# Recognition of a Helix–Strand Surface on a PadR Family Regulator by a Nanobody

The target is a PadR family transcriptional regulator from Bacteria. Its site poses a mixed chemical problem. Helices and strands supply hydrophobic side chains, but lysines and an arginine stand among them, a glutamate adds the opposite charge, and part of the surface offers only alanine, glycine and exposed backbone. A binder must cover the greasy parts, answer the positive charges and satisfy the backbone, all within one small interface. The binder here is a nanobody, a single antibody domain that makes contact mainly through three loops, CDR1 to CDR3.

Everything said here about structure and binding is inferred by computation; none of it has been observed in an experiment.

Target sequence: MLNKELVAASSTPLILSILAEGESYGYEIIQRISELSEEEISWSEGMLYPVLHRLEKEELVTSEWRLMDSGRKRKYYRLNKKGVSALQEEKHQWGIVNNTLNRLWKGSYA

Starting nanobody sequence: EVQLVESGGGVVQPGGSLRLSCVASRITSSDDVMAWYRQTPGNQRDWLATIISDGVALYADSVKGRFTVSRDNAKNTVYLQMNSLRPEDTALYYCRDLDTGYWGQGTLVTVSS

Modelled complex:
């Protein structure tokens, strides 16, 4: 389990990275993150949706409602232009930290 | 409506290069986000790269360093330069307009000796 500060710091690059692969909706995003982290990251909807709403307000993602075959509506999110630029910056910043730590750890943590 | 036409696919030997093109039939707004995908038989489409109107690009790890996405906004064209091709790059390649969700028809790339 990641601590709260690391979860908060990683939420933006995680969500934007998933949406870079294609549009998605809340439940699917939670499942994808859990799968990729081998269940070490387990978000609730109560944790996810405030981040998604902030990303949408910051104009990094766009959402639309879709009518599913079941008759239910589902809110899909997609990465927009500012979101692509933001993700590139996130990857750069995290790369700096990762590379620095790895050099100090001499690859022992890899 | 919006039509996307990929071209440039063909047969190439391992280690070779190809440049794919994706031409859009209609100009979209300044939020234009374009992406490349590929599909092997029996599998879902895999994301490869995304590019926005000002040229900022994102790449999947599987192709980073070998593939380069670029665009010519005057021609409504997005390119995928594929270098150091391997047999596992054999696939049907698609472009997608992420703002509208439209897909192209695909162009086949075969990497074989």
């Amino acid at each position: 389990m990641l601590n709260k500060e690391l979860v908060a710091a990683s939420s933006t690059p995680l969500i934007l990275s998933i949406l870079a692969e294609g549009e998605s909706y809340g439940y699917e995003i939670i499942q994808r993150i859990s799968e990729l982290s081998e269940e070490e990251i387990s978000w609730s909807e109560g944790m996810l949706y405030p981040v998604l709403h902030r990303l949408e307000k910051e104009e990094l993602v766009t959402s639309e409602w879709r009518l599913m075959d079941s008759g239910r509506k589902r809110k899909y999110y997609r990465l927009n232009k500012k979101g692509v630029s933001a993700l590139q910056e996130e990857k750069h910043q995290w790369g700096i930290v990762n590379n620095t730590l790895n050099r100090l750890w001499k690859g022992s943590y890899a | 409506e919006v039509q996307l036409v990929e071209s440039g696919g063909g047969v190439v030997q391992p280690g070779g290069s190809l440049r794919l093109s994706c031409v859009a039939s209609r100009i979209t707004s300044s939020d234009d986000v374009m992406a490349w995908y590929r599909q092997t038989p029996g599998n879902q489409r895999d994301w490869l790269a995304t590019i926005i109107s000002d040229g900022v690009a994102l790449y999947a790890d599987s192709v980073k360093g070998r593939f380069t996405v670029s665009r010519d906004n005057a021609k409504n064209t997005v390119y995928l330069q594929m270098n150091s091709l391997r047999p596992e790059d054999t696939a049907l390649y698609y472009c997608r307009d992420l703002d509208t969700g439209y897909w192209g028809q695909g162009t086949l790339v075969t990497v074989s000796s």

Residues are numbered sequentially along each chain, so they do not follow antibody numbering schemes. In the starting model, binder V33 (CDR1) packs against target N80 and K81, while I52 and L58 (CDR2) cover K81, V84, L87 and Q88. Binder S53 hydrogen-bonds to K81. In CDR3, R96 and D99 form salt bridges with target E23 and R78. The framework residues Y37 and W47 hydrogen-bond to the backbone of E21 and A20. Each variant below is built on the current lead, which at first is this starting design.

## 1. V33W/L58R

The first variant changes two hydrophobic binder residues. V33 in CDR1 lies against target N80 and K81; L58 in CDR2 lies against V84, L87 and Q88. Judged against the current lead, the V33W/L58R variant's predicted hold on the target is looser. The model finds no reliable placement for the altered nanobody, so new contacts cannot be read. A plausible reason is that R58 brings a positive charge to a hydrophobic patch that already has K91 nearby, though the share of each mutation is unresolved. The starting design remains the lead.

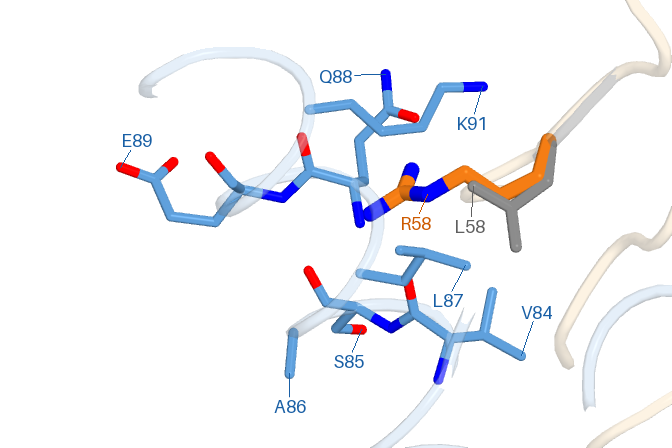
Close-up of L58R laid onto the earlier design's pose, with the old side chain gray, the new one orange, and target residues including V84, L87, Q88 and K91 blue. The close-ups each come from a single predicted structure, whose polar contacts are dashed; the text goes by what most predictions agree on, which may be fewer bonds.

## 2. Y59L/G101P

This variant replaces Y59 at the end of CDR2 and G101 in CDR3. Neither residue keeps a steady contact with the target in the current lead. The Y59L/G101P variant should, by prediction, bind the target more tightly than the current lead. The new side chains explain little of this: L59 only grazes target K91, and P101 touches nothing consistently. Elsewhere, the unchanged T50 gains a hydrogen bond to the backbone of A20. Proline is stiffer than glycine and may steady CDR3, but the contacts do not show this, and the two mutations are not separated. Both are carried forward.

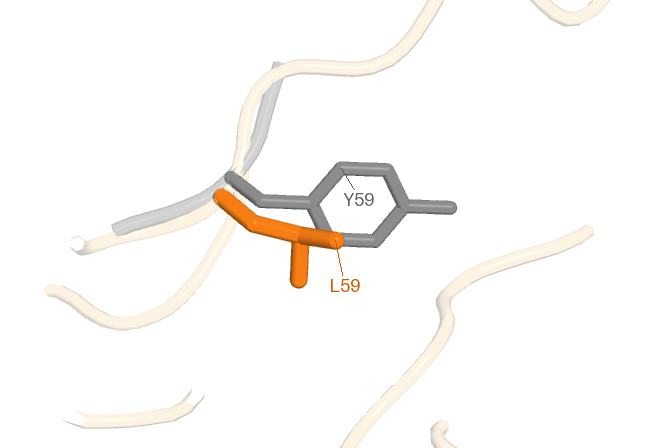
Close-up of Y59L, with no target residue close enough to be drawn.

## 3. L98F

A single mutation now tests CDR3. L98 lies near the tip of the loop and makes only marginal contact with target R78. For the L98F variant, the interface with the target is predicted to bind far better. F98 settles against A20, G22 and L79, a patch the leucine did not reach. The likely reason is size: the larger aromatic ring can cover a surface made of small and hydrophobic residues. Because L98F is the only change, the predicted gain belongs to it, and the mutation joins the lead.

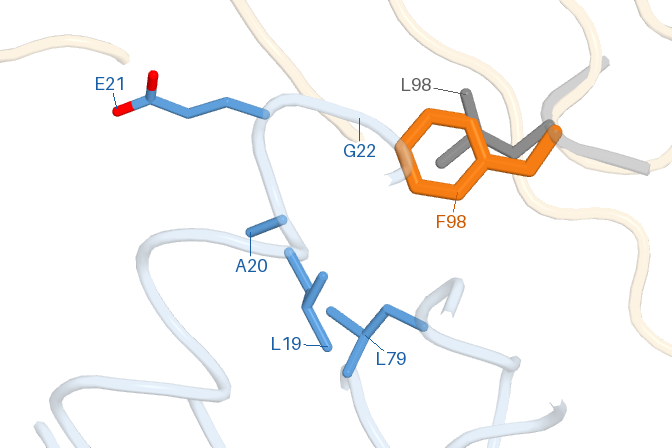
Close-up of L98F with target residues A20, G22 and L79 among those drawn.

## 4. I52V/S53M

Two neighbouring CDR2 residues change together. In the current lead, I52 packs against target K81 and V84, and S53 hydrogen-bonds to K81. Judged against the current lead, the I52V/S53M variant's predicted hold on the target is much looser. V52 still covers K81 and V84, whereas M53 makes no steady contact. Methionine's side chain cannot replace serine's hydroxyl in the bond to K81, which probably contributes, but the pair leaves the cost of each mutation open. The lead is unchanged.

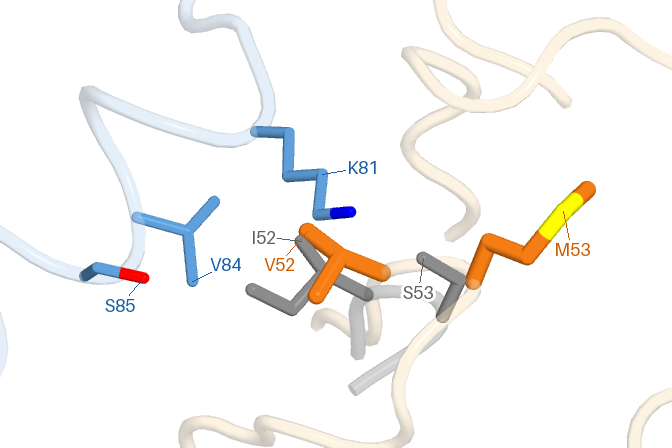
Close-up of I52V/S53M with target residues K81, V84 and S85 drawn.

## 5. V33Q/D54Y

This variant alters CDR1 and CDR2 at once. In the current lead, V33 packs against target N80 and V84, and D54 forms a salt bridge with K81. The V33Q/D54Y variant should, by prediction, bind the target far less tightly than the current lead. Its placement is too uncertain for the new contacts to be described. Tyrosine lacks the negative charge with which D54 answers K81, a likely source of loss, although V33Q also exchanges a hydrophobic side chain for a polar one. The lead stays as it was.

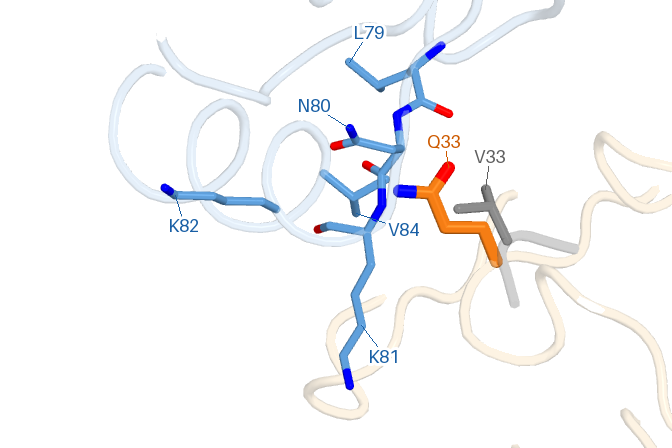
Close-up of V33Q laid onto the earlier design's pose, with target residues including N80, K81 and V84 drawn.

## 6. D32N/F98L

Here D32 in CDR1, which has no steady contact with the target, changes alongside F98, which covers A20, G22 and L79. For the D32N/F98L variant, the interface with the target is predicted to bind far worse. N32 remains without a contact, and L98 falls back to brushing R78. W47 now packs against A20, evidently without making up the difference. The smaller leucine probably leaves the patch poorly covered, in line with the effect of L98F alone, though a part played by D32N cannot be excluded. The lead keeps D32 and F98.

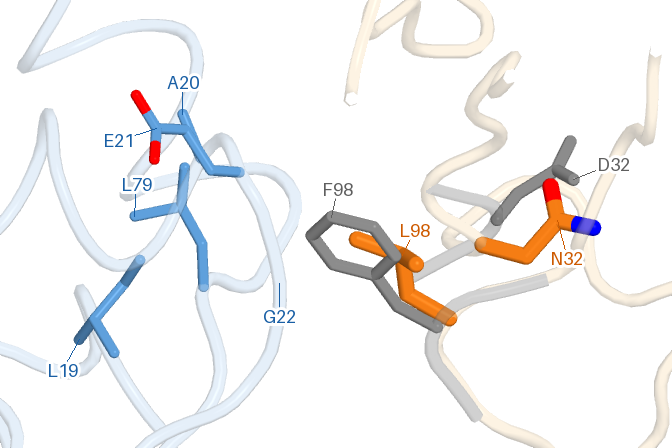
Close-up of F98L/D32N with target residues A20, G22 and L79 among those drawn.

## 7. S30I/F98T

S30 in CDR1 makes slight contact with target K81, and F98 packs against A20, G22 and L79. Both are replaced. Judged against the current lead, the S30I/F98T variant's predicted hold on the target is much looser. I30 has no steady contact, and T98 merely grazes R78 and L79, while W47 again packs against A20. Threonine is smaller and more polar than phenylalanine, so it probably covers the patch poorly. S30I may add to the loss. Neither mutation is kept.

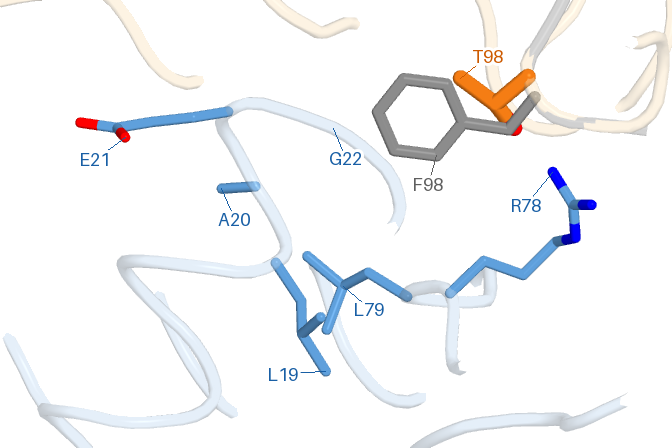
Close-up of F98T with target residues A20, G22, R78 and L79 among those drawn.

## 8. I52P/S53A

The same CDR2 pair is varied again: I52 packs against target K81 and V84, and S53 hydrogen-bonds to K81. The I52P/S53A variant should, by prediction, bind the target far less tightly than the current lead. P52 still touches K81 and V84, but A53 has only a faint contact with K81. The backbone of S30 picks up a hydrogen bond to K81, while V56 loses its packing on Q88. Alanine has no hydroxyl to replace the lost side-chain bond, a probable part of the cost; the effect of proline is not isolated. The lead is retained.

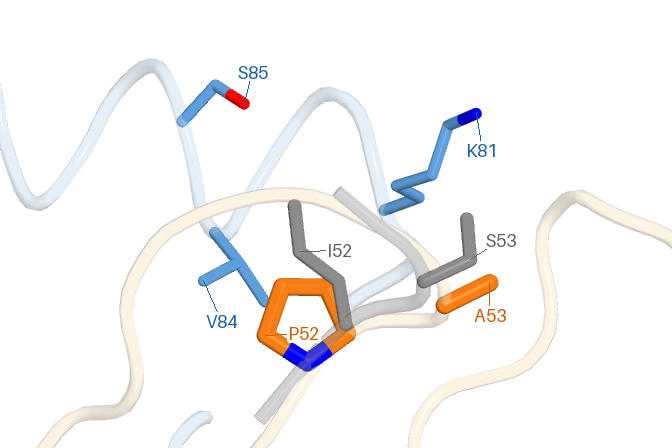
Close-up of I52P/S53A with target residues K81, V84 and S85 drawn.

## 9. D31N/V33I

Two CDR1 residues change. D31 forms a salt bridge with target R78 and packs against N80; V33 packs against N80 and V84. For the D31N/V33I variant, the interface with the target is predicted to bind far worse. N31 has no steady contact, and I33 shifts to N80 and K81. F98 also loses its packing on A20, while the close approach of the like-charged K64 and target K91 disappears. Asparagine is neutral and cannot pair with R78 as aspartate does, which may explain part of the loss. V33I remains a possible contributor, and the lead does not change.

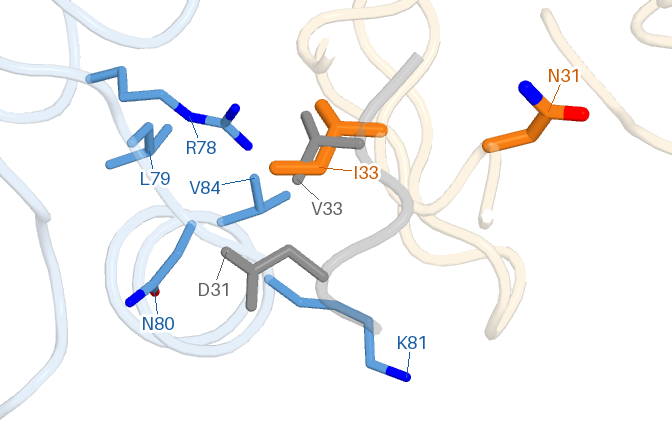
Close-up of V33I/D31N with target residues R78, N80, K81 and V84 among those drawn.

## 10. I52N/D99T

This variant joins a CDR2 mutation to one in CDR3. I52 packs against target K81 and V84, and D99 forms a salt bridge with R78. Judged against the current lead, the I52N/D99T variant's predicted hold on the target is firmer. N52 still packs against K81 and V84, and it adds hydrogen bonds to the backbone of K81 and to S85. T99 only skims R78, S53 loses its bond to K81, and V56 gains packing on V84. Asparagine's polar amide probably helps by forming bonds that isoleucine cannot, but D99T may also matter. Both mutations enter the lead.

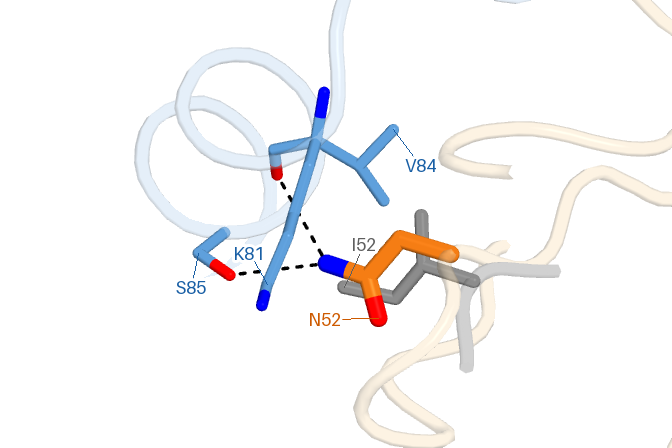
Close-up of I52N with target residues K81, V84 and S85 drawn.

## 11. N52R/L58F

Two CDR2 contact residues are replaced. N52 hydrogen-bonds to S85 and to the backbone of K81 while packing on K81 and V84; L58 packs against V84, L87 and Q88. The N52R/L58F variant should, by prediction, bind the target far less tightly than the current lead. No dependable pose emerges, so the fate of the individual contacts is unknown. R52 would set a positive charge near K81, a likely source of repulsion, while the bulk of F58 is another possible burden. The lead keeps N52 and L58.

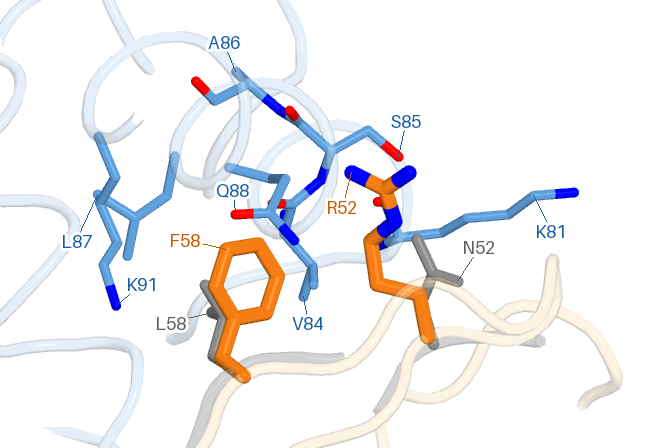
Close-up of L58F/N52R laid onto the earlier design's pose, with target residues including K81, V84, S85, L87 and Q88 drawn.

## 12. F98L/P101N

Both mutations lie in CDR3. F98 covers target A20, G22 and L79, while P101 has no steady contact. For the F98L/P101N variant, the interface with the target is predicted to bind no differently. L98 makes only light contact with A20, G22 and R78, but N101 hydrogen-bonds to E23 and T99 packs on R78. R96 loses its salt bridge with E23. The polar N101 may offset the smaller side chain at position 98, although the contacts cannot prove such a balance. With no predicted gain, the lead stays in place.

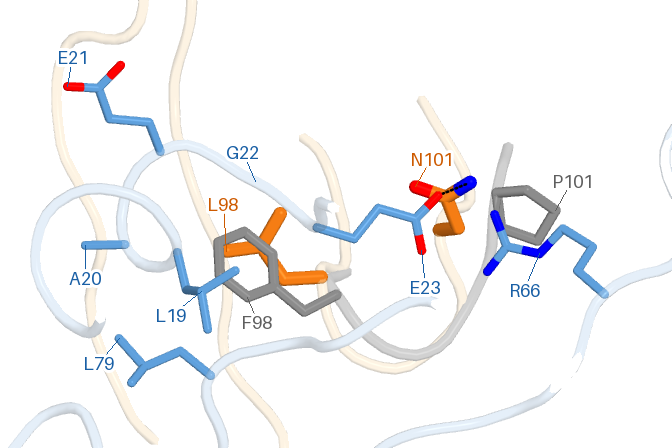
Close-up of F98L/P101N with target residues A20, G22, E23 and L79 among those drawn.

## 13. D54Y

D54 in CDR2 is changed alone. In the current lead it packs against target K81 and forms a salt bridge with it. Judged against the current lead, the D54Y variant's predicted hold on the target is much looser. The model no longer settles on a trustworthy arrangement, so the tyrosine's contacts cannot be assigned. The likeliest reason is the loss of a negative charge opposite a lysine. With no second mutation present, the predicted loss can be assigned to D54Y itself. The lead retains D54.

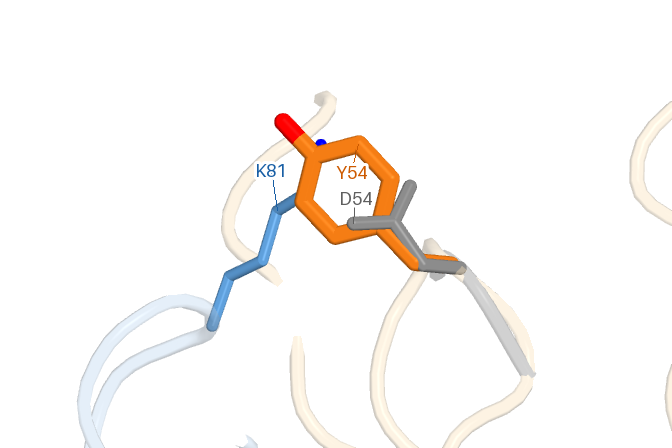
Close-up of D54Y laid onto the earlier design's pose, with target residue K81 drawn.

## 14. D32K/T50D

D32 in CDR1 has no steady contact, whereas T50 in CDR2 hydrogen-bonds to the backbone of target A20. Both become charged residues of a new kind: lysine and aspartate. The D32K/T50D variant should, by prediction, bind the target far less tightly than the current lead. Its pose is unreliable, and no new contacts can be named. D50 would bring a negative charge close to target E21, which may be unfavorable, but D32K could also share in the loss. The lead is kept.

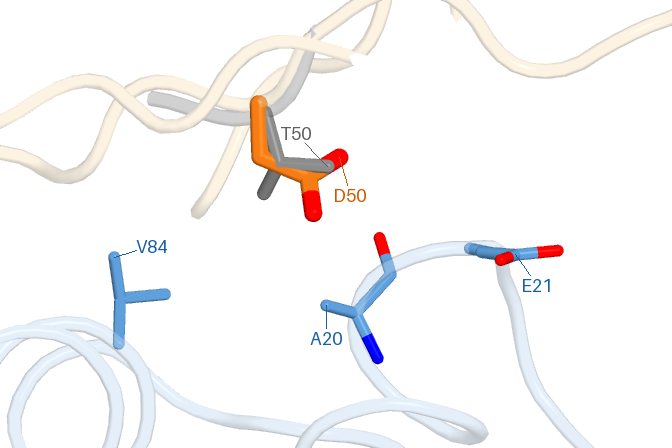
Close-up of T50D laid onto the earlier design's pose, with target residues A20, E21 and V84 drawn.

## 15. S53F/L58I

In the current lead, S53 only skims target K81, and L58 packs against V84, L87 and Q88. Both CDR2 residues now change. For the S53F/L58I variant, the interface with the target is predicted to bind no differently. F53 makes the same faint contact with K81. I58 covers L87, Q88 and K91, and W47 gains packing on A20. Isoleucine matches leucine in size and hydrophobicity, which probably explains why the patch tolerates it. The lead is not replaced.

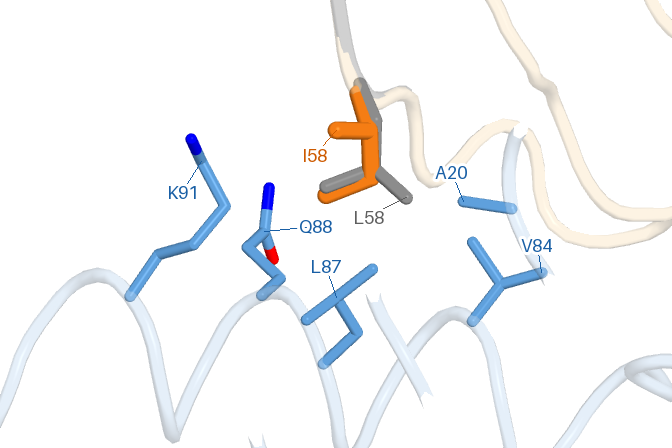
Close-up of L58I with target residues V84, L87, Q88 and K91 among those drawn.

## 16. V33L/F98V

This variant changes V33, which packs on target N80 and V84, and F98, which packs on A20, G22 and L79. Judged against the current lead, the V33L/F98V variant's predicted hold on the target is much looser. L33 moves to L79 and V84, and V98 has no steady contact. D31 gains a salt bridge with R78 and T99 packs on R78, but R96 loses its salt bridge with E23. Valine is probably too small to cover the patch held by F98; the effect of V33L is not separated. The lead stands.

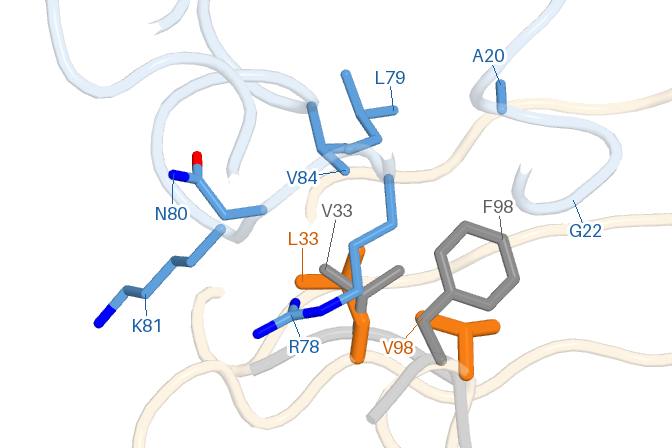
Close-up of V33L/F98V with target residues A20, G22, L79, N80 and V84 among those drawn.

## 17. D32T/F98L

D32 again has no steady contact with the target, while F98 packs on A20, G22 and L79. The D32T/F98L variant should, by prediction, bind the target less tightly than the current lead. T32 makes no steady contact either. L98 lightly touches L19, A20, G22, E23 and R78, and T99 packs on R78. The leucine seems to exchange firm packing for scattered, weak contact, probably because it is smaller than phenylalanine, though D32T may contribute. The lead remains unchanged.

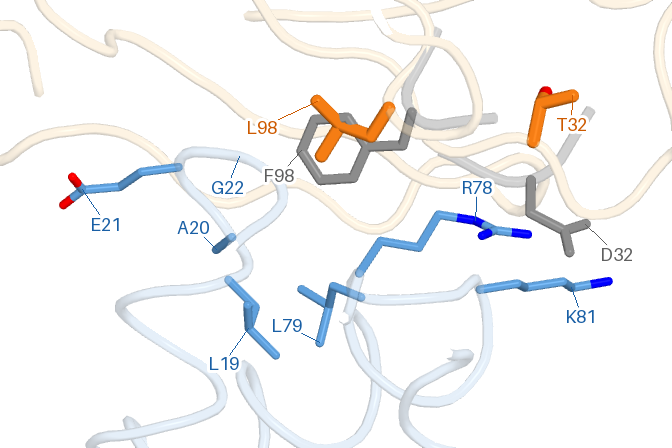
Close-up of F98L/D32T with target residues A20, G22, R78 and L79 among those drawn.

## The Resulting Design

The overall best design is the lead established by I52N/D99T. It carries Y59L, G101P, L98F, I52N and D99T, and is predicted to bind far better than the starting nanobody.

Final nanobody sequence: EVQLVESGGGVVQPGGSLRLSCVASRITSSDDVMAWYRQTPGNQRDWLATINSDGVALLADSVKGRFTVSRDNAKNTVYLQMNSLRPEDTALYYCRDFTTPYWGQGTLVTVSS

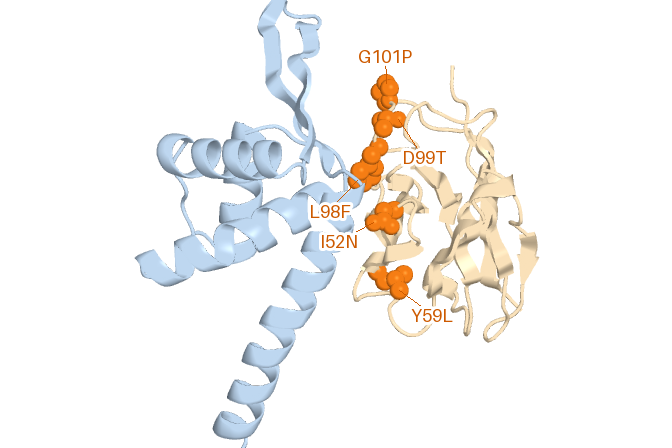
The whole final complex, with the target pale blue, the binder pale orange, and the side chains that differ from the start shown as orange spheres.

## What This Target Wants from a Binder

The clearest preference concerns binder position 98. The predictions favor a large aromatic side chain over A20, G22 and L79: L98F alone brings a large predicted gain. Valine and threonine accompany large losses, and leucine never improves on phenylalanine, though all these reversals come with second mutations. The even result with P101N suggests that a polar contact to E23 might partly compensate.

Position 54 favors a negative charge facing K81, since D54Y alone is predicted to be severely damaging. Position 52 appears to suit a small polar side chain that can bond to S85 and the backbone of K81 while still packing on K81 and V84. That lesson is less certain because I52N arrived with D99T. Arginine at position 52 is best avoided, with the same caution about its partner, L58F.

Position 58 favors a mid-sized hydrophobic residue over L87 and Q88. Leucine and isoleucine both appear workable, while arginine and phenylalanine occur only in losing pairs. At position 33, valine is the safest choice: tryptophan, glutamine, isoleucine and leucine all accompany predicted losses, but none is tested alone. Threonine at position 50 offers a bond to the backbone of A20, and aspartate there looks unpromising.

Y37, W47 and R96 also contribute contacts, but their side chains are never varied, so their importance remains untested. Overall, the predictions favor aromatic cover for the small, hydrophobic patch, acidic or neutral polar groups around K81, and compact hydrophobic packing along the helix. They advise against adding positive charge beside the target's lysines.